User: This is a 68-residue minibinder against the tryptophan synthase alpha chain from Lactobacillaceae.

Target: MTNFSAIFKHQTGVIPFIIAGDPDADTTVASVVAEAEAGAAIVELGVPFSDPVADGPVVKAGNQRAFAGGITVAKVFDIIARIRLQTQVPLVLVTYTNVPFVYGYAAFAKKAASFGVAGVVVPDLPHEEAADFRAALADEGIDLITIVGPADPERIKAVVAPATGFLTVFPAPPEPVLSQEIAAIRAASDLPIVVNAEVTQPQAVEAIAKVADGVQLNAAFVQLIADHADAKTVADYTKRLVSAVTTIK

Starting design: FYERFDQEEMERLAETFVKIFKIFPRREGEEEFERLFEEFKKYSKEGNLKGMIEILKKMDAIIMKNMY

Predicted structure:
């Protein structure tokens, strides 16, 4: 079982997001390894989903490239197996409900655990319907990562009560609302707080790091891959982000 | 990707999406969501797996609007 609190104890975490199989398996494996070696605290790996309206255009295009390359759920797990030959970086899968539901919650959890997946995020699964999957993941030592959306303090308290691992704020509101939401969460939970933000520049990441335990970049790394960045470019960008948040502690 | 899901699994997923949608207090897009579920049931009765998949995608998109 991954100790997420320990990951964030001494350093704000930089958390890249990339799409499994975008544009192919080799690129995904190389990018994750480069991000890990460059100091990423966690890597979030998207299980491709066909064209949901909620994804922005960068992530949508990345899903399309992965599908064009023939990605399947089985190939996602093959990619994770290859990643585990090279790094033990904490991996969090980002998937829509249909994938684990149809796979079977228990079977999905077992498969993910066999490759050392530390957490799962399910953006379309509200907390009221999450109990069965949370239990299946917990049986395998995996945290269901809770998204905290726009909500009043009473809703926040209810959402975070069953939560384990870490919490993700998404979408990230502008200041001062972001800091107000984080304060409300901290009043209800001791879990690390990650902000999922559409930022790219080290100084924007640094600003969020002042109020959060981690920053997840929801499109920046997907865009880098869309631009055909090699592993060195991915590593150099990751290092710039990590350096920007290291000076805070 | 969805091609590996059988008709029974897709029916259960659609019912789960209906259950999820009812949780939302505002239920943005409720008329369209209900129309989509009726279309889903029609495709399911016809055994039209491709049509069922396309409806599931649209239902999920409405759920995502209500999540955030």
């Amino acid at each position: 079982m991954t100790n997420f609190s320990a990951i964030f104890k001494h350093q704000t975490g930089v958390i890249p997001f990339i799409i499994a199989g975008d544009p192919d398996a080799d690129t995904t494996v190389a990018s994750v390894v480069a991000e890990a070696e460059a100091g990423a605290a966690i890597v979030e790996l998207g299980v491709p989903f066909s064209d949901p309206v909620a994804d922005g255009p960068v992530v949508k295009a990345g899903n399309q490239r992965a599908f064009a390359g023939g990605i399947t759920v089985a190939k996602v797990f093959d990619i994770i197996a290859r990643i585990r030959l090279q790094t033990q970086v904490p991996l969090v899968l980002v998937t829509y409900t249909n994938v684990p539901f149809v796979y079977g919650y228990a079977a999905f959890a077992k498969k993910a655990a066999s490759f050392g997946v530390a957490g799962v995020v399910v953006p379309d699964l509200p907390h009221e319907e999450a109990a069965d999957f949370r239990a299946a993941l917990a049986d395998e030592g995996i945290d269901l990562i809770t998204i905290v959306g726009p909500a009043d303090p009473e809703r926040i308290k209810a959402v975070v009560a069953p939560a384990t691992g870490f919490l993700t704020v998404f979408p990230a509101p502008p200041e001062p609302v972001l800091s107000q939401e984080i304060a409300a969460i901290r009043a209800a939970s001791d879990l690390p707080i990650v902000v999922n933000a559409e930022v790219t520049q080290p100084q924007a990441v640094e600003a969020i790091a002042k109020v959060a335990d981690g920053v997840q970049l929801n499109a920046a790394f997907v865009q880098l891959i869309a631009d055909h960045a090699d592993a060195k470019t991915v590593a150099d960008y990751t290092k710039r982000l990590v350096s920007a948040v290291t000076t805070i502690k | 990707f969805y091609e590996r899901f059988d008709q029974e699994e897709m029916e259960r997923l659609a019912e789960t999406f209906v259950k999820i949608f009812k949780i939302f207090p505002r239920r943005e897009g409720e008329e369209e969501f209900e129309r989509l579920f009726e279309e889903f049931k029609k495709y399911s009765k016809e055994g039209n797996l491709k049509g069922m998949i396309e409806i599931l995608k649209k239902m999920d998109a409405i759920i995502m609007k209500n999540m955030y």

How does the design sit on the target?

Advisor: The structures and binding effects described here are inferred by computation, not observed. The binder's opening loop rests on a largely hydrophobic patch, with Phe1 against the target's Val47, Phe67, Thr72, Val73 and Val99. Helix 1 runs past the target's Phe101 and Val102 toward Glu128 and Glu129, while helix 3 and the tail cover the region around the target's Pro123 and Asp124.

User: Take that as the parent sequence, to be replaced whenever a mutant beats it. Is changing the binder's Ile23 to Leu likely to strengthen binding?

Advisor: No, it is predicted to weaken it. Ile23, in helix 1, lies against the target's Glu128 and Glu129, and the mutant cannot be placed reliably. Leucine is the same size but branches differently, so shape may matter here.

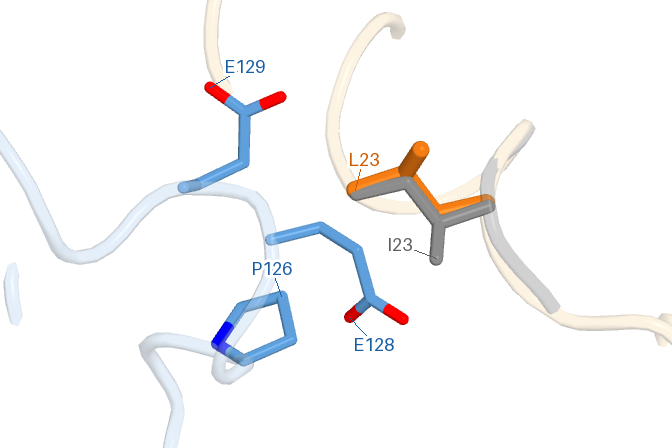
Ile23 to Leu, with the old side chain gray, the new one orange, and the target's Pro126, Glu128 and Glu129 blue. The close-ups each come from a single predicted structure, whose polar contacts are dashed; the discussion ignores those that don't recur across predictions.

User: Is the interaction likely to be reinforced by Leu13 to Tyr?

Advisor: No, it is predicted to be badly undermined. Leu13 presses from helix 1 onto the target's Asn98 and Phe101. The mutant has no dependable bound structure, but a bulky ring may not fit there.

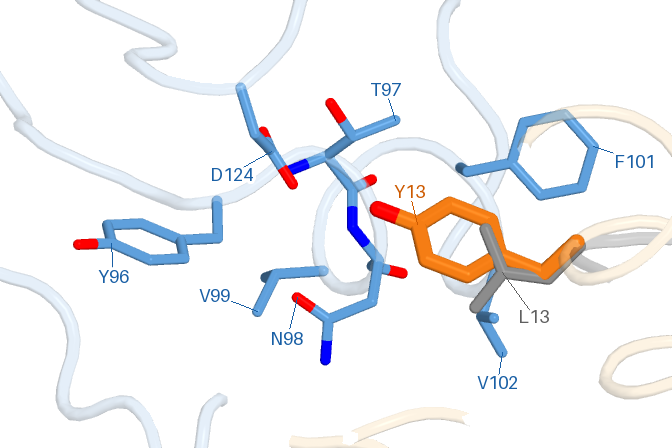
Leu13 to Tyr, overlaid on the parent's pose, near the target's Asn98, Phe101 and Val102.

User: Does Ile23 to Phe, together with Ile63 to Pro, strengthen the binder's hold?

Advisor: No, modelled binding gets much weaker, and the binder's position becomes uncertain. Phenylalanine adds bulk beside the target's two glutamates. Ile63 only grazes the target's Asp124, but proline could distort helix 3. Either substitution, or both, may be responsible.

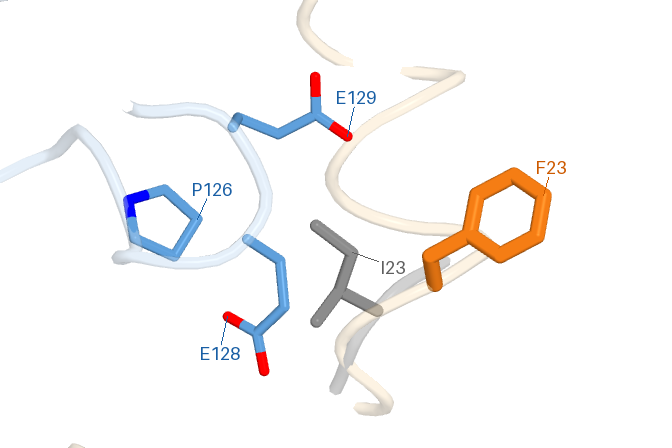
Ile23 to Phe, overlaid on the parent's pose, beside the target's Pro126, Glu128 and Glu129.

User: Is Tyr68 to His likely to strengthen binding?

Advisor: No, a large loss is predicted. At the binder's tail, Tyr68 hydrogen-bonds to the backbone of the target's Pro123 and nestles among Pro123, Ile147, Phe170 and Pro171. The mutant's contacts are unresolved, but the smaller, more polar histidine probably covers this hydrophobic surface poorly.

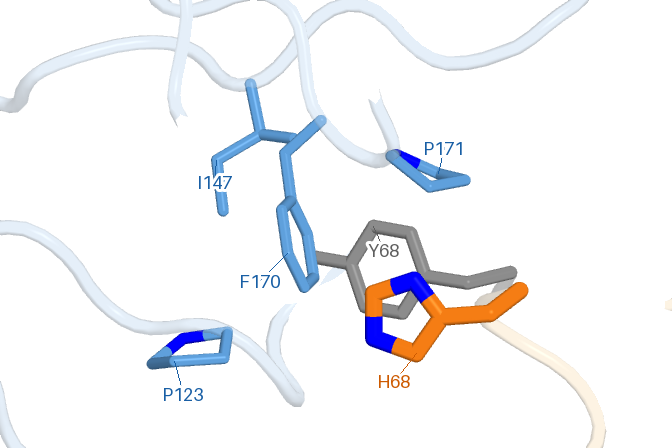
Tyr68 to His among the target's Pro123, Ile147, Phe170 and Pro171.

User: Is Ile23 to Lys likely to reinforce the interaction?

Advisor: No, it is expected to undermine it severely. A positive charge seems a natural partner for the target's Glu128 and Glu129, which isoleucine touches, yet no convincing bound arrangement emerges. Lysine's length may outweigh any attraction.

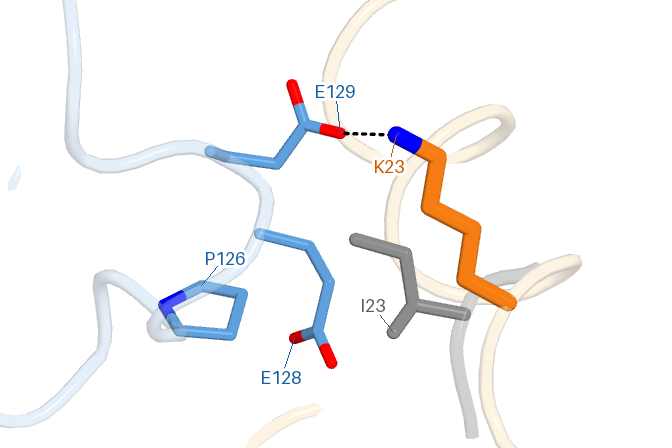
Ile23 to Lys beside the target's Pro126, Glu128 and Glu129.

User: Does Phe1 to Met strengthen the hold on the target?

Advisor: No, computed binding gets weaker. The substitution removes the ring lying against the target's Phe67 and nearby valines. With the mutant's placement uncertain, the contacts do not establish the cause. The starting design remains the parent sequence.

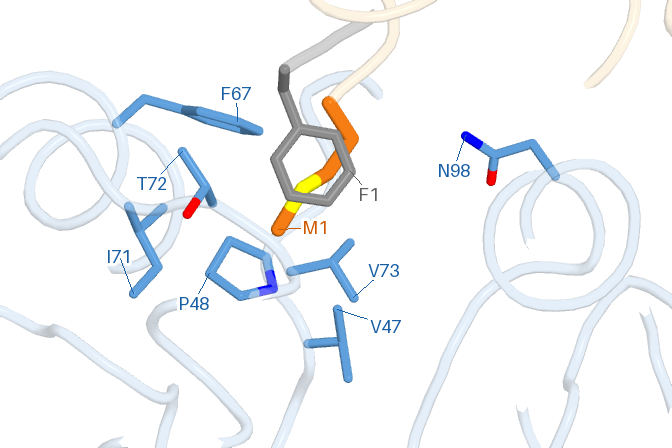
Phe1 to Met near the target's Val47, Phe67 and Val73.

User: Is Arg4 to Glu likely to strengthen binding?

Advisor: Yes, a gain is predicted, and this mutant becomes the parent sequence. In the opening loop, arginine hardly reaches the target's Thr72, whereas glutamate settles against it. That closer fit may explain the gain, although the binder's Met64 loses contact with the target's Ala54.

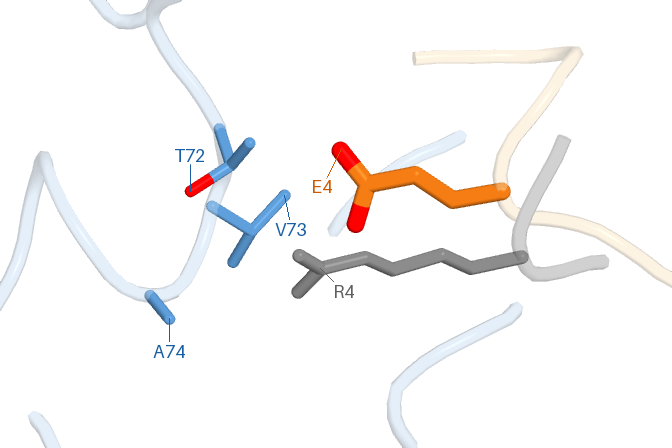
Arg4 to Glu beside the target's Thr72, Val73 and Ala74.

User: Is the interaction likely to be reinforced by Phe5 to Tyr?

Advisor: Yes, greatly, according to the prediction. This loop residue keeps its ring against the target's Asn98 and Val102, and now hydrogen-bonds to both the backbone and side chain of Asn98. The added hydroxyl seems to anchor the ring without sacrificing packing. Tyr5 joins Glu4 in the parent sequence.

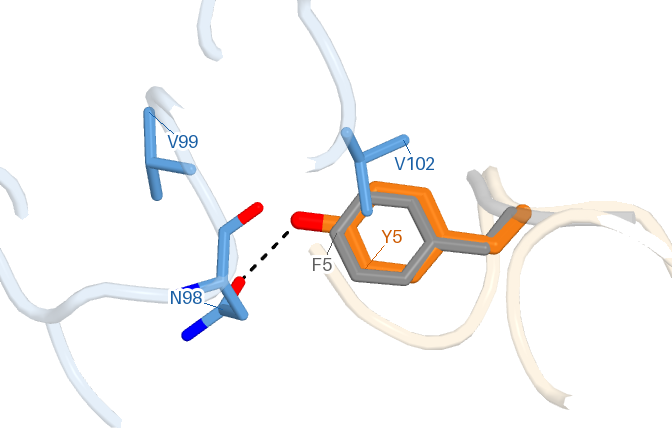
Phe5 to Tyr with the target's Asn98, Val99 and Val102.

User: Does Phe1 to Leu tighten the binder's hold?

Advisor: No, predicted binding stays roughly where it was, so Phe1 remains. Leucine still meets the target's Phe67, Thr72 and Val73 but gives up Val47, Pro48, Ile71 and Val99. The binder's Leu13 also slips off the target's Phe101. A new hydrogen bond from the binder's Glu4 to the backbone of the target's Val73 may compensate.

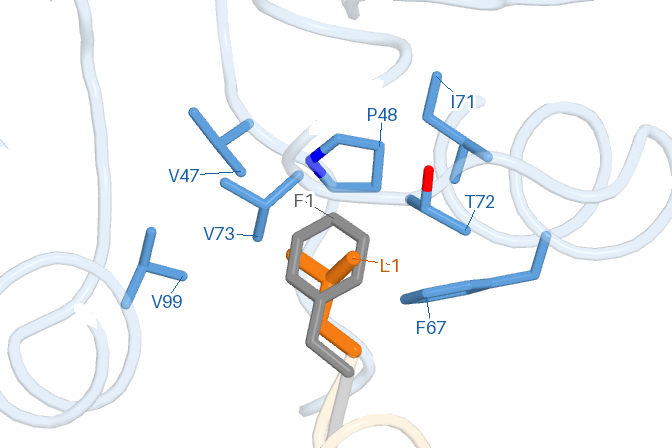
Phe1 to Leu near the target's Phe67, Thr72 and Val73.

User: Is Ile23 to Ser likely to strengthen binding?

Advisor: Yes, it is predicted to, and Ser23 is carried forward. Serine touches the target's Glu129 but, in this mutant, not Glu128. Elsewhere, the binder's Lys57 and Ile63 gain packing against the target's Asp51 and Asp124 respectively, while its Phe1 leaves the target's Ile71. Since leucine and lysine both fare poorly, a small side chain may let the helices seat better.

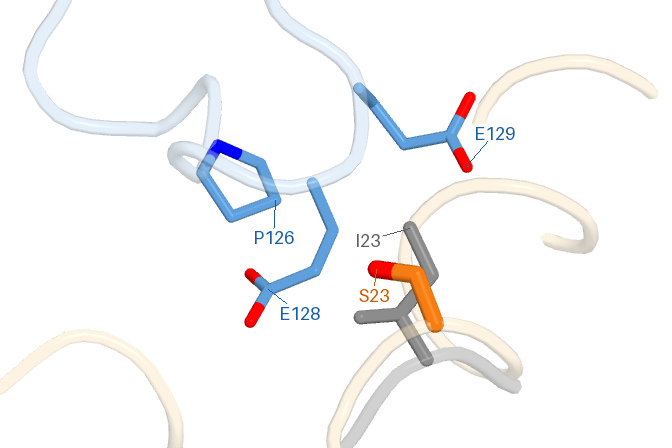
Ile23 to Ser beside the target's Pro126, Glu128 and Glu129.

User: Are Glu9 to Tyr and Leu13 to Trp together likely to reinforce the interaction?

Advisor: No, the computed interaction is far weaker, with no trustworthy placement. In the parent's helix 1, Glu9 meets the target's Val102, and Leu13 its Asn98 and Phe101. Crowding at position 13 would agree with the tyrosine result there, but the two effects cannot be separated.

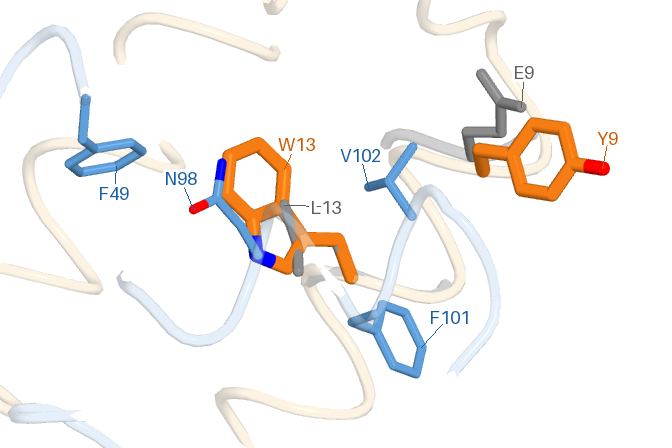
Glu9 to Tyr and Leu13 to Trp near the target's Phe49, Asn98, Phe101 and Val102.

User: Does Phe1 to Ala strengthen the hold?

Advisor: No, modelled binding hardly moves, and the parent sequence stands. Alanine abandons the ring's broad packing and only brushes the target's Phe67, Asn98 and Val99. The contacts do not explain why this is tolerated when methionine, in an earlier parent, is not.

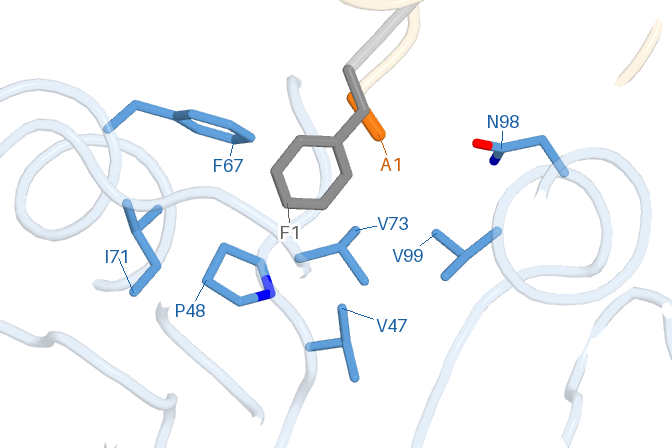
Phe1 to Ala near the target's Phe67, Asn98 and Val99.

User: Is Leu13 to Gln with Ser23 to Tyr likely to strengthen binding?

Advisor: No, the pair is predicted to weaken it sharply, leaving the bound structure in doubt. Glutamine puts a polar group where leucine meets the target's Asn98 and Phe101, and tyrosine adds bulk where serine meets its Glu129. Either could be costly.

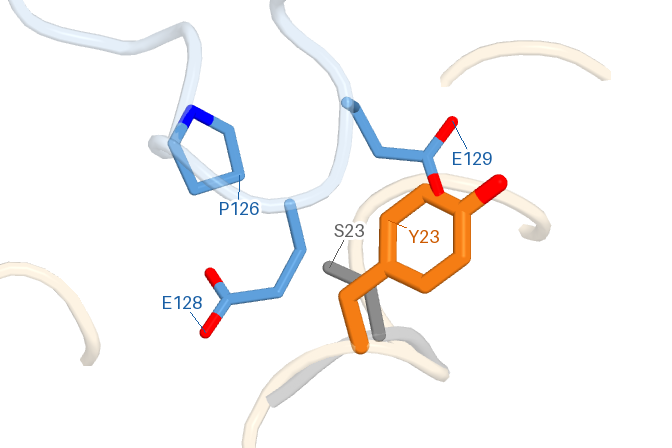
Ser23 to Tyr, overlaid on the parent's pose, beside the target's Pro126, Glu128 and Glu129.

User: Is the interaction likely to be reinforced by Met67 to Ile?

Advisor: No, it is expected to stay much as it is, so Met67 is kept. From helix 3, both side chains reach the target's Asp124 and Pro126, but isoleucine misses Leu125. The binder's Phe1 regains the target's Ile71 while its Ile63 loses the target's Asp124, and these shifts may cancel.

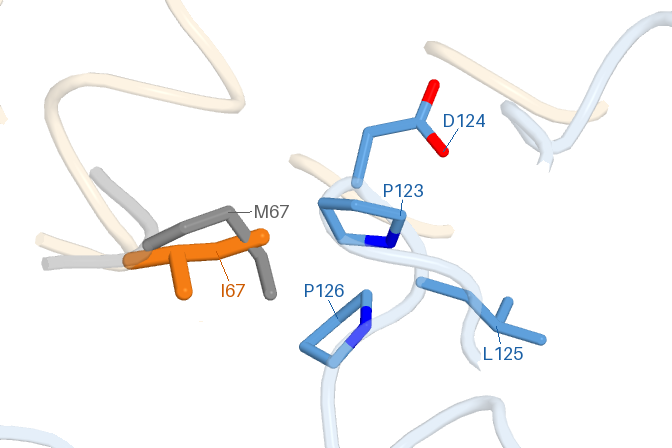
Met67 to Ile along the target's Pro123, Asp124, Leu125 and Pro126.

User: Does Asp60 to Asn strengthen how the binder holds on?

Advisor: No, predicted binding gets weaker, and Asp60 stays. In helix 3, it sits near the like charge of the target's Asp124, and asparagine replaces that repulsion with a hydrogen bond. However, the binder's Ile63 and Tyr68 lose packing against the target's Asp124 and Pro123 respectively, which may cost more than the bond returns.

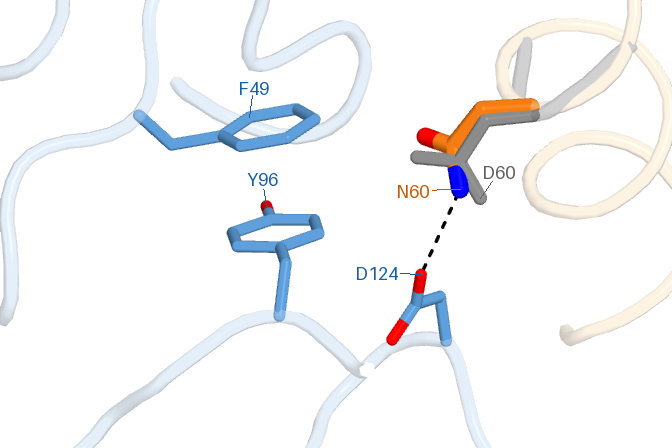
Asp60 to Asn with the target's Phe49, Tyr96 and Asp124.

User: Is Lys57 to Arg likely to strengthen binding?

Advisor: No, the prediction is about neutral, so lysine is retained. It forms a salt bridge from helix 3 to the target's Asp51, whereas arginine only skims Ser50 and Asp51. That suggests the bridge contributes little.

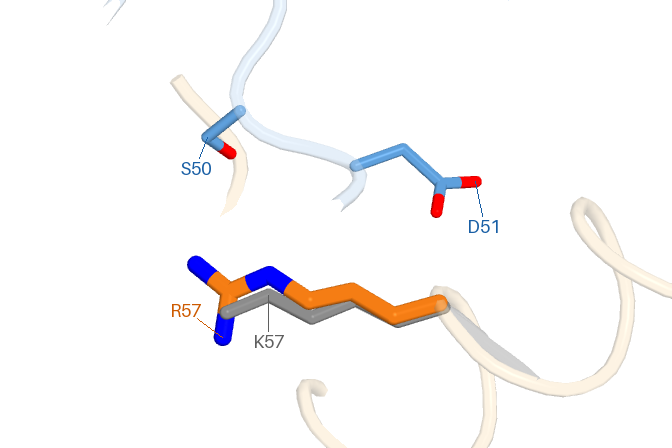
Lys57 to Arg beside the target's Ser50 and Asp51.

User: Is the interaction likely to be reinforced by Thr16 to His with Phe17 to Tyr?

Advisor: Yes, it is predicted to be, and both helix 1 substitutions are kept. Histidine preserves threonine's contact with the target's Phe101 and adds packing and a hydrogen bond to Thr97. Tyr17 also reaches the target's Thr97, where phenylalanine has no stable contact. Engaging that residue plausibly helps, though neither substitution can be credited alone.

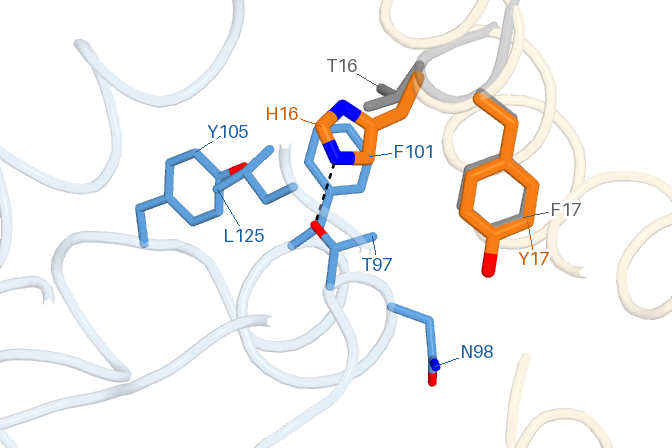
Thr16 to His and Phe17 to Tyr near the target's Thr97, Phe101 and Tyr105.

User: Which design is best overall?

Advisor: The one combining Arg4 to Glu, Phe5 to Tyr, Thr16 to His, Phe17 to Tyr and Ile23 to Ser. It is predicted to bind far better than the start, with a confidently modelled interface.

Final design: FYEEYDQEEMERLAEHYVKIFKSFPRREGEEEFERLFEEFKKYSKEGNLKGMIEILKKMDAIIMKNMY

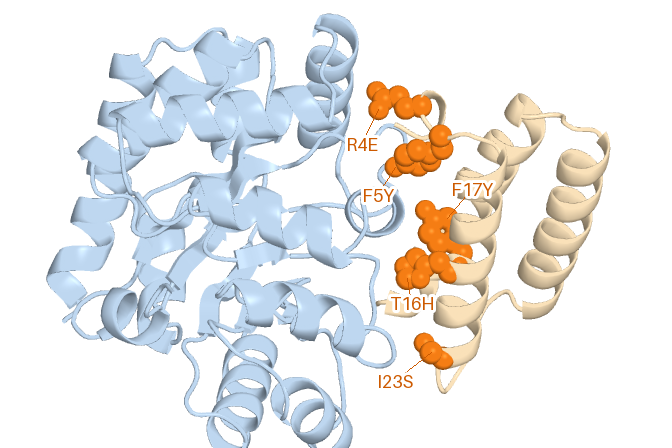
The whole final complex, with the target pale blue, the binder pale orange, and side chains that differ from the start as orange spheres.

User: What does this target want from a binder?

Advisor: The predictions favor side chains that both pack and hydrogen-bond around the target's Thr97 and Asn98: above all the binder's Tyr5, and also His16 paired with Tyr17. They favor Glu4 against the target's Thr72, a medium-sized hydrophobic Leu13 by its Asn98, and a small Ser23 beside its glutamates. At the tail, they prefer tyrosine to histidine at binder position 68, which in the final design rests on the target's Phe170 and Pro171.

Binder position 1 tolerates leucine or alanine despite phenylalanine's extensive contacts, while 57 accepts arginine and 67 isoleucine. The predictions argue against methionine at 1, large rings at 13, long or bulky side chains at 23, and asparagine at 60, even though it removes a repulsion. Proline within helix 3 is also suspect, though it appears only alongside another substitution.